Nanobody design against the ParE1 toxin

Target, the type II toxin-antitoxin system toxin component ParE1 from Maricaulaceae: MTTVRLTRRAAATLADIADWTFSRFGPQQAEIYRAELITTCQGLITPSPIERCVDGFGPAASGPVLYVRASMHFIVFRRMRPDVEILDFLHVRSDLAARLEALGKEL

Starting nanobody (VHH, 118 residues): QVQLVESGGGLVQAGGSLRLSCVVSGSVNENNKLGWYRQAPGKQRELVAAIKGVFTFKYVDSVKGRFTISKDNAKKTVYLQMNSLKPEDTADYFCNLKLLTNSNAPVWGQGTQVTVSS

Predicted structure:
Amino acid sequence: MTTVRLTRRAAATLADIADWTFSRFGPQQAEIYRAELITTCQGLITPSPIERCVDGFGPAASGPVLYVRASMHFIVFRRMRPDVEILDFLHVRSDLAARLEALGKEL
Amino acid sequence: QVQLVESGGGLVQAGGSLRLSCVVSGSVNENNKLGWYRQAPGKQRELVAAIKGVFTFKYVDSVKGRFTISKDNAKKTVYLQMNSLKPEDTADYFCNLKLLTNSNAPVWGQGTQVTVSS
């Protein structure tokens, strides 16, 4: 069995994204965008050439930290052979380096 | 009080796609496991894919990368998108709900047949 799981942090961020989208564009767009992010997370069960390794994390006992872009967010995850753990969602217009550095301190 | 009704099975050539649907009637808590199981003739029923709680998705290795489980909360429907189908995917497919209560009795649908010809 192979598992794709959102961490508690990632789930909270996804809820925040859905709330923001709802307040800005309404309930239909919020569900469409949430579903898009979740579907992309599930697709990470298969490695892809568009994945990028996050530089600057020290040796992780659980493997490298990676990211891919899904519309307006980066999905930050790690591969924990054979499983995938979703760590967070970071907006593409944010300071990616600063946000990844902060996430790395909390791991 | 909870009922599951599957649909979307049929005959398809190898390499083809099908989408199974499972309509959930009744009141269901978020503390549940919804899944698809399959049973080929003469074999035990096996888990294919599941959503546990809100954010955990599980797949048997033989279907990973080909099948995707999803749900639409507004329609109370669980889907199994099956791509790149192979003859060994031929089976009866069953929707399953496990309520995380003291009863622990699972709820099963009637099943839908998927036949993949070579």

The site is the target's N-terminal strand, T2 to L6, together with M1 and nearby helix residues including A11, I38, Q42 and I45. The binder's CDR2 pairs with this strand, with F55, F57 and Y59 making backbone hydrogen bonds to target L6, V4 and T2, respectively. Binder framework residues add contacts around target M1, T2, Q42 and I45. Numbering is sequential along each chain rather than by an antibody scheme. Nothing here is measured: all structures and effects on binding are model predictions.

The first step is Y59V, in CDR2, and the variant is predicted to bind far more weakly than the starting design. Besides pairing with the strand, Y59 hydrogen-bonds to target Q42 and rests against target I45. Valine is short and has no hydroxyl, so it probably cannot do both jobs, and the model finds no reliable placement for the binder.

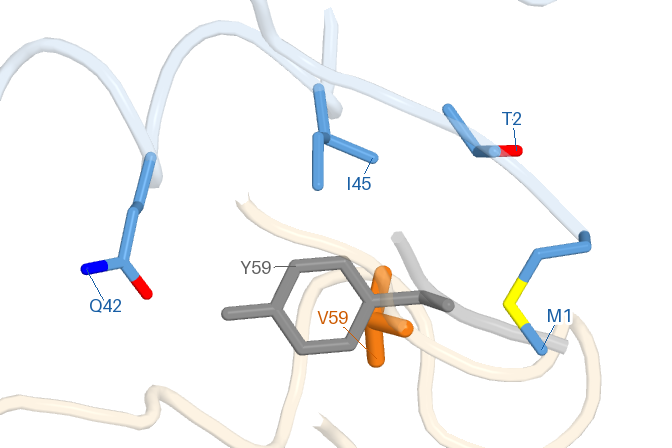
Y59V beside target M1, T2, Q42 and I45, with the old side chain gray, the new one orange and target residues blue. In every panel, a dashed line is a polar contact in that particular model; the description keeps to bonds found in a majority of the models.

After F57R, also in CDR2, the binder is expected to show a large loss in affinity. The F57 ring lies against target I38 and Q42, whereas the arginine variant has no convincing bound structure. A flexible, charged side chain is likely a poor partner for the nonpolar I38.

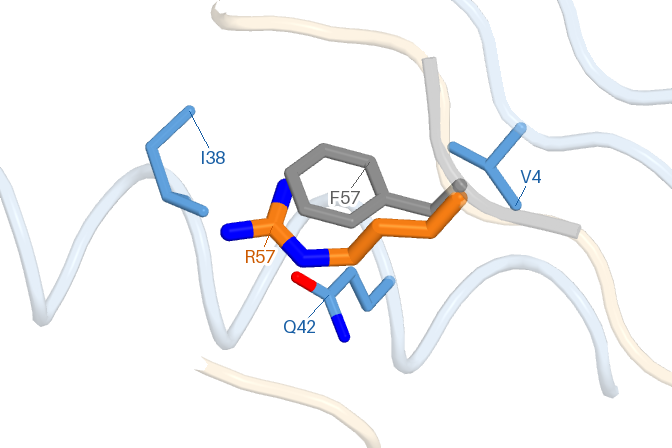
F57R overlaid on the earlier pose, with target V4, I38 and Q42.

When T56L is applied, predicted binding weakens sharply. T56, in CDR2, only grazes target T3, V4 and R5, so its contacts do not explain why the variant cannot be docked with confidence. One possibility is that beta-branched threonine supports the extended backbone better than leucine does.

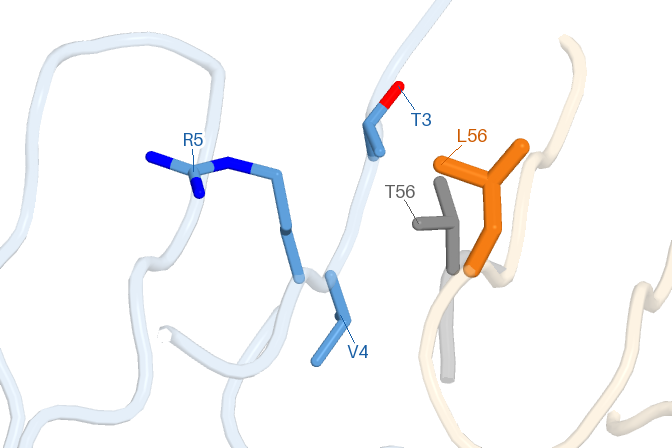
T56L with target T3, V4 and R5.

Taken on its own, F57L appears in the model to disfavor binding strongly. Leucine keeps the position hydrophobic, yet no dependable complex emerges. This suggests that covering target I38 and Q42 takes the broad face of a ring.

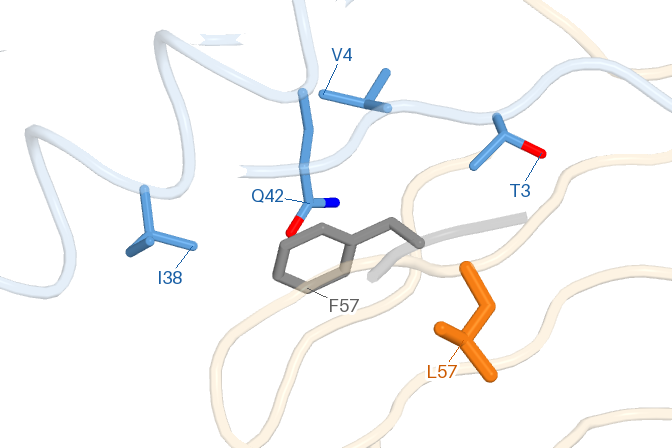
F57L overlaid on the earlier pose, with target T3, V4, I38 and Q42.

Under K58R, in CDR2, the modelled interface is about as strong as before. Lysine lies against target T3, and arginine keeps that contact while also reaching target M1. The two long, positive side chains seem interchangeable here, and the starting design remains the running best.

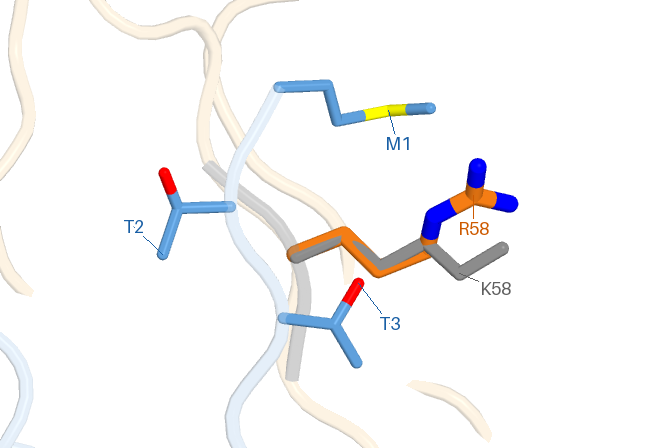
K58R with target M1, T2 and T3.

With Y59E applied, predicted binding is greatly reduced. Glutamate could in principle hydrogen-bond to target Q42, but it offers a charge where tyrosine offers target I45 a ring. That mismatch may be why the binder's position becomes uncertain.

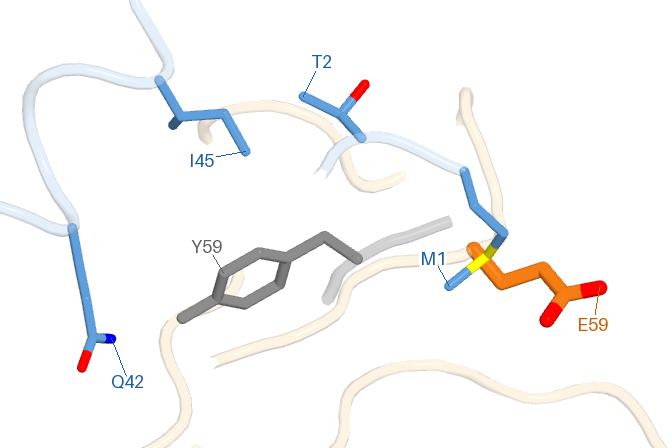
Y59E overlaid on the earlier pose, with target M1, T2, Q42 and I45.

The F57W variant is predicted to bind more tightly than the running best. Tryptophan keeps the backbone bond to target V4 and the contacts with target I38 and Q42, and now also presses against V4 and L6 on the target strand. Next door, binder T56 gains contact with target R5. The larger ring plausibly fills the space between strand and helix more completely. F57W is carried forward.

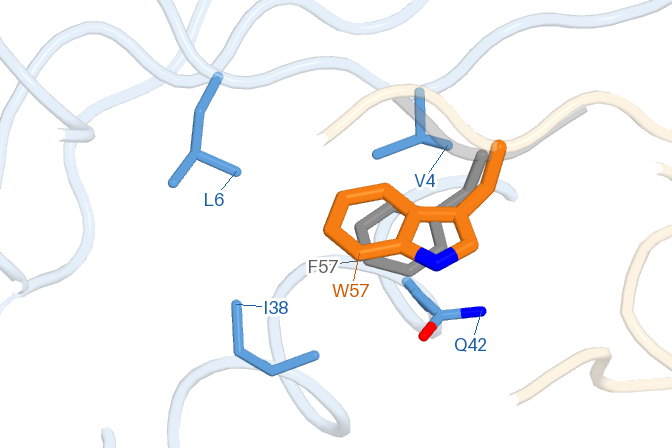
F57W with target V4, L6, I38 and Q42.

After Y59W, computed affinity falls far below that of the running best. Tyrosine's contacts with target T2, Q42 and I45 give way to a complex the model cannot settle. An aromatic ring alone seems insufficient here: tryptophan is wider and lacks the hydroxyl that suits Q42.

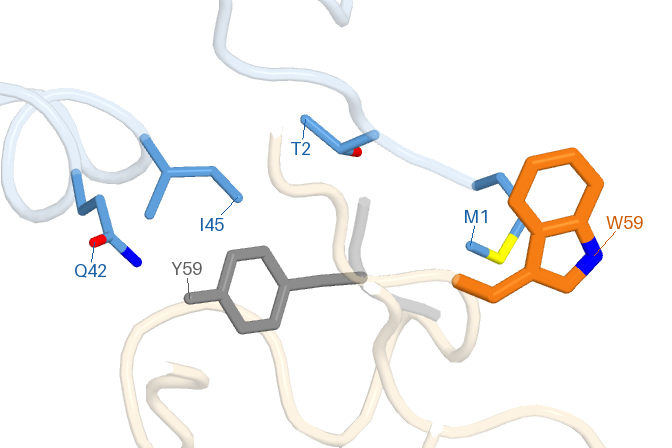
Y59W overlaid on the earlier pose, with target M1, T2, Q42 and I45.

When W57Y is applied, the hold on the target is expected to weaken greatly. W57 touches target V4, L6, I38 and Q42, while the tyrosine variant has no trustworthy placement. Since phenylalanine is tolerated, the likely problem is the added hydroxyl, which would be costly to bury among mostly nonpolar residues.

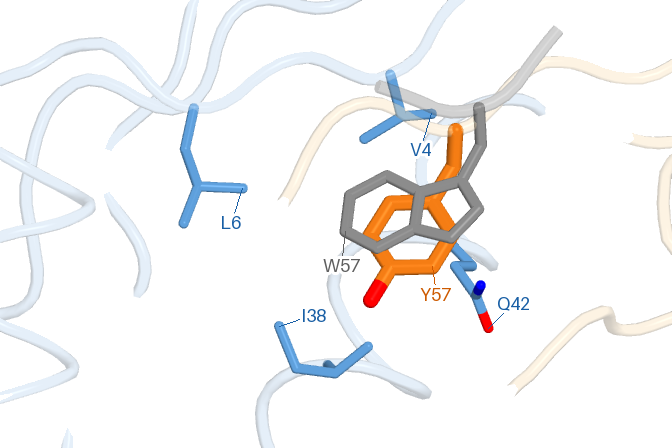
W57Y with target V4, L6, I38 and Q42.

By itself, K58Y is predicted to work strongly against binding. In the running best, K58 both touches and hydrogen-bonds to target T3. With tyrosine no clear binding mode is found, perhaps because a rigid ring cannot adapt to the end of the strand as lysine and arginine can.

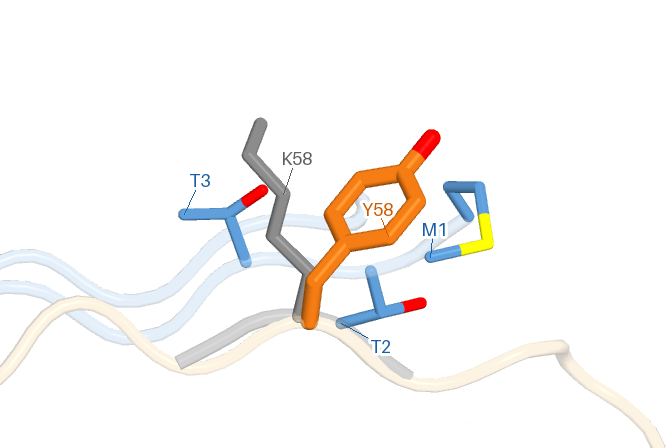
K58Y overlaid on the earlier pose, with target M1, T2 and T3.

Under V54E, in CDR2, the predicted interface becomes stronger. Neither residue makes a lasting contact with the target, so the contacts do not explain the gain. Glutamate may suit an exposed position, or be drawn at a distance to the target's arginines. The running best is now F57W+V54E.

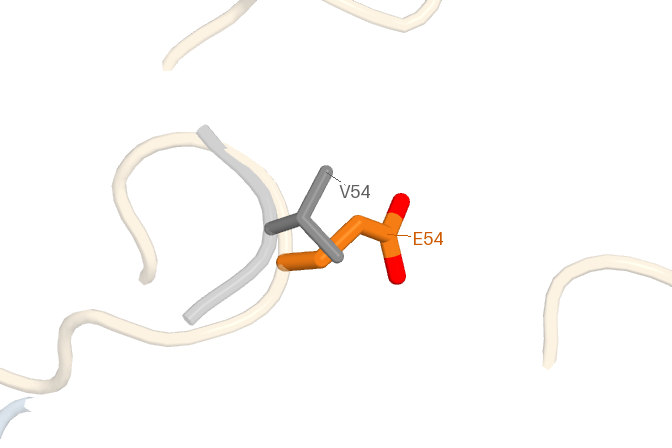
V54E, with no target residue close enough to draw.

With L100T applied, in CDR3, modelled binding is roughly maintained. Neither leucine nor threonine engages the target consistently, which fits the lack of effect. The change is not kept.

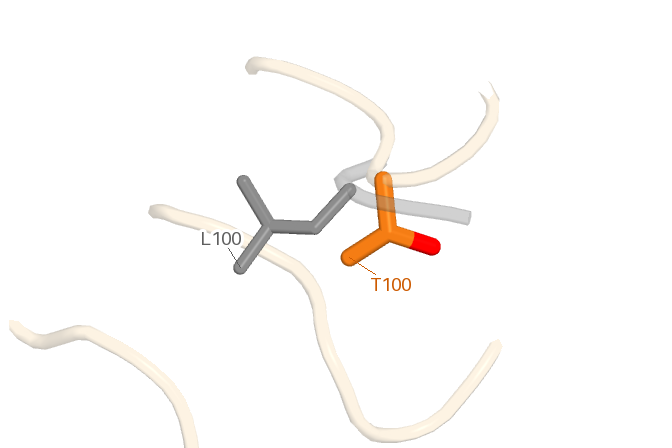
L100T, with no target residue close enough to draw.

The F55I variant, changed in CDR2, is predicted to bind more weakly than the running best. There, F55 nestles among target L6, A11, L14 and I38. Isoleucine keeps the backbone bond and packing with L6 but loses all three helix residues. Binder E54 gains a salt bridge to target R34, which apparently does not make up for the lost hydrophobic contact.

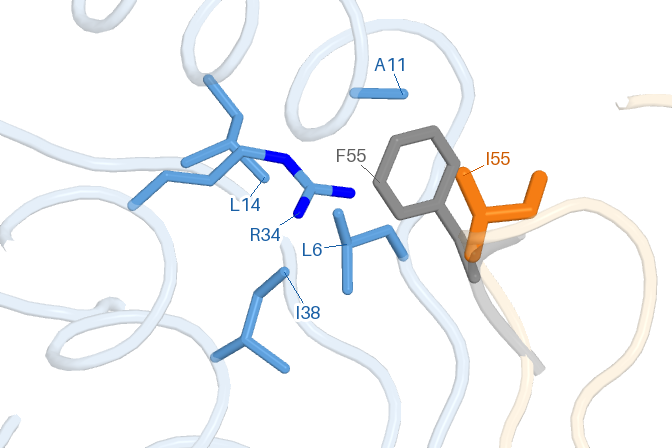
F55I with target L6, A11, L14, R34 and I38.

After K58A, the binder is expected to lose much of its affinity. Lysine rests on target T3, and cutting it back to a methyl group leaves the complex poorly defined. Alanine probably offers T3 too little, with minimal surface and no polar group.

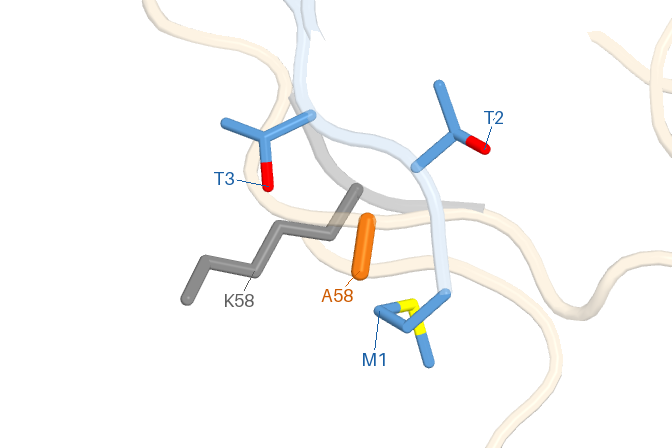
K58A overlaid on the earlier pose, with target M1, T2 and T3.

When F55L is applied, computed binding weakens greatly. Leucine retains the backbone bond to target L6 and touches target L6 and A11, but no longer reaches L14 or I38. Both aliphatic replacements miss these two target residues, which suggests that the ring's reach matters. Packing alone does not explain why leucine fares worse than isoleucine.

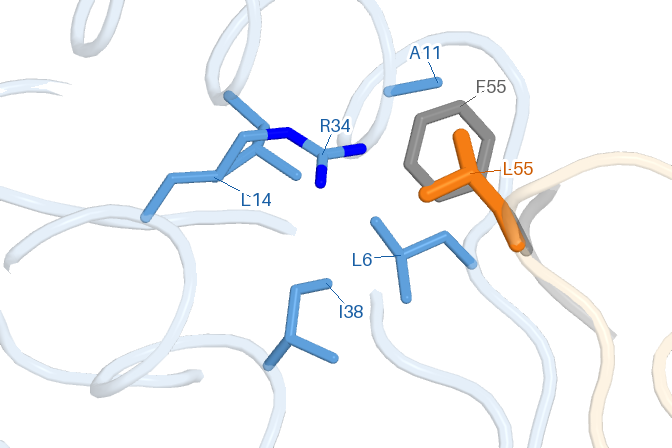
F55L with target L6, A11, L14, R34 and I38.

Taken alone, E30R in CDR1 appears about neutral for predicted binding. The charge is reversed, but neither side chain has a persistent partner on the target. The running best keeps E30.

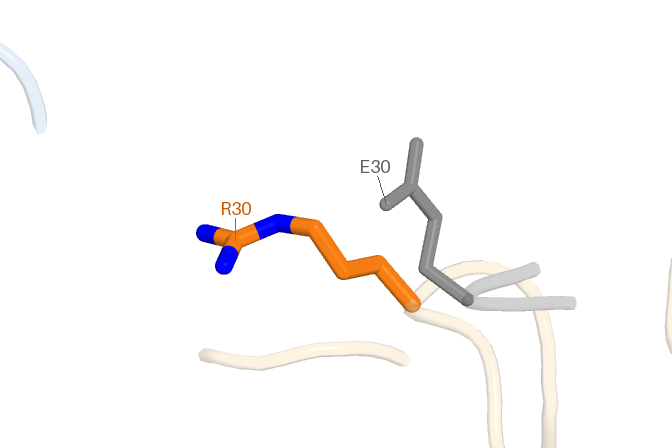
E30R, with no target residue close enough to draw.

Under K58T, the modelled interface becomes stronger. Where lysine leans on target T3, threonine hydrogen-bonds to it and also touches target M1, although binder D61 loses a hydrogen bond to the M1 backbone. Threonine may succeed because it favors strand geometry and supplies the polar group that alanine lacks, without tyrosine's bulk or the flexibility of lysine and arginine. K58T joins the running best.

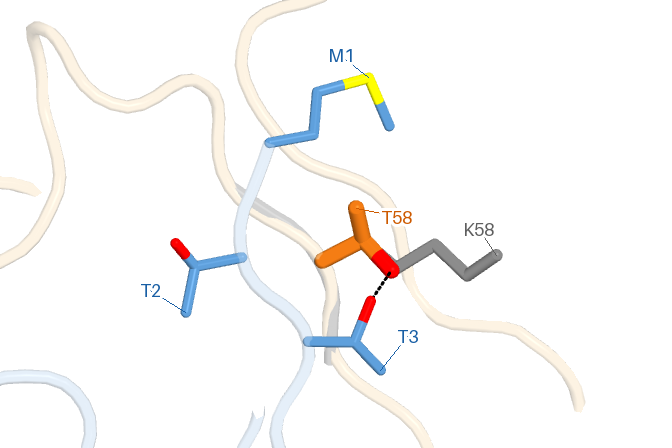
K58T with target M1, T2 and T3.

With Y59L applied, predicted binding is much reduced, and the binder cannot be placed reliably. Leucine might still cover target I45, but its side chain cannot hydrogen-bond to target Q42. As with valine, glutamate and tryptophan, the likely reason is that this position needs tyrosine's ring and hydroxyl together. Y59 stays.

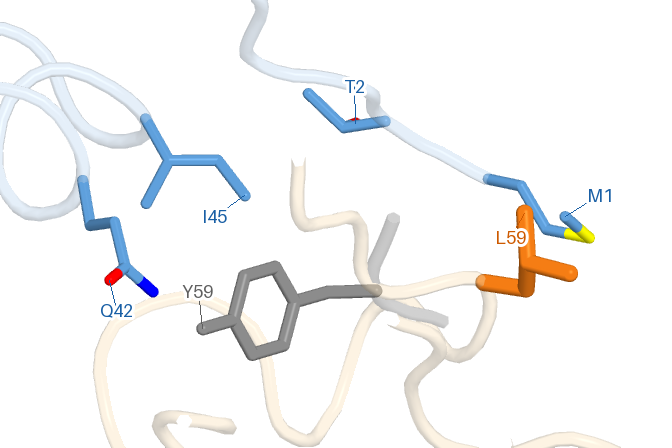
Y59L overlaid on the earlier pose, with target M1, T2, Q42 and I45.

The best design overall is V54E+F57W+K58T, which has a confidently modelled interface and is predicted to bind far better than the start: QVQLVESGGGLVQAGGSLRLSCVVSGSVNENNKLGWYRQAPGKQRELVAAIKGEFTWTYVDSVKGRFTISKDNAKKTVYLQMNSLKPEDTADYFCNLKLLTNSNAPVWGQGTQVTVSS

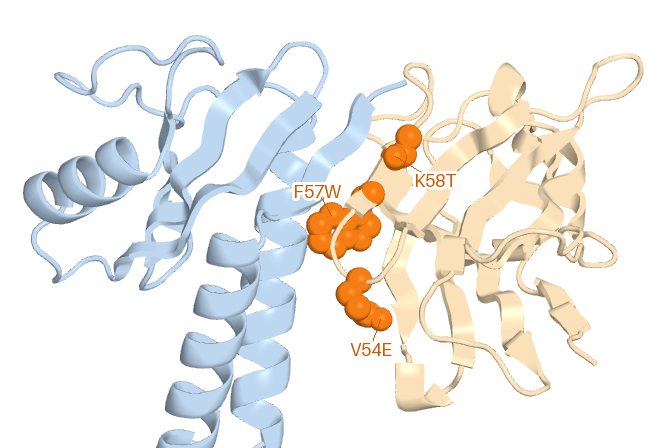
The final complex, with the target pale blue, the binder pale orange and the side chains changed by V54E+F57W+K58T as orange spheres.

The predictions favor a binder whose CDR2 pairs with the target's N-terminal strand and presents three aromatic side chains to the adjoining helices. Position 55 prefers phenylalanine, which reaches target L6, A11, L14 and I38. Position 57 prefers tryptophan, which spans target V4, L6, I38 and Q42, with phenylalanine second. Position 59 prefers tyrosine, for target Q42 and I45. Between these anchors, threonine is favored at 56 and 58, where it meets target R5 and target M1 and T3, respectively. Glutamate at 54 helps without a steady contact, and binder framework residues L47, D61, K64 and I69 complete the interface, though they are untested.

The predictions argue against aliphatic replacements at any of the three anchors, arginine or tyrosine at 57, glutamate or tryptophan at 59, leucine at 56, and alanine or tyrosine at 58. The changes tried in CDR1 and CDR3 make little difference, so predicted affinity appears to rest mainly on matching each CDR2 side chain to the shape and polarity of its own patch of the target.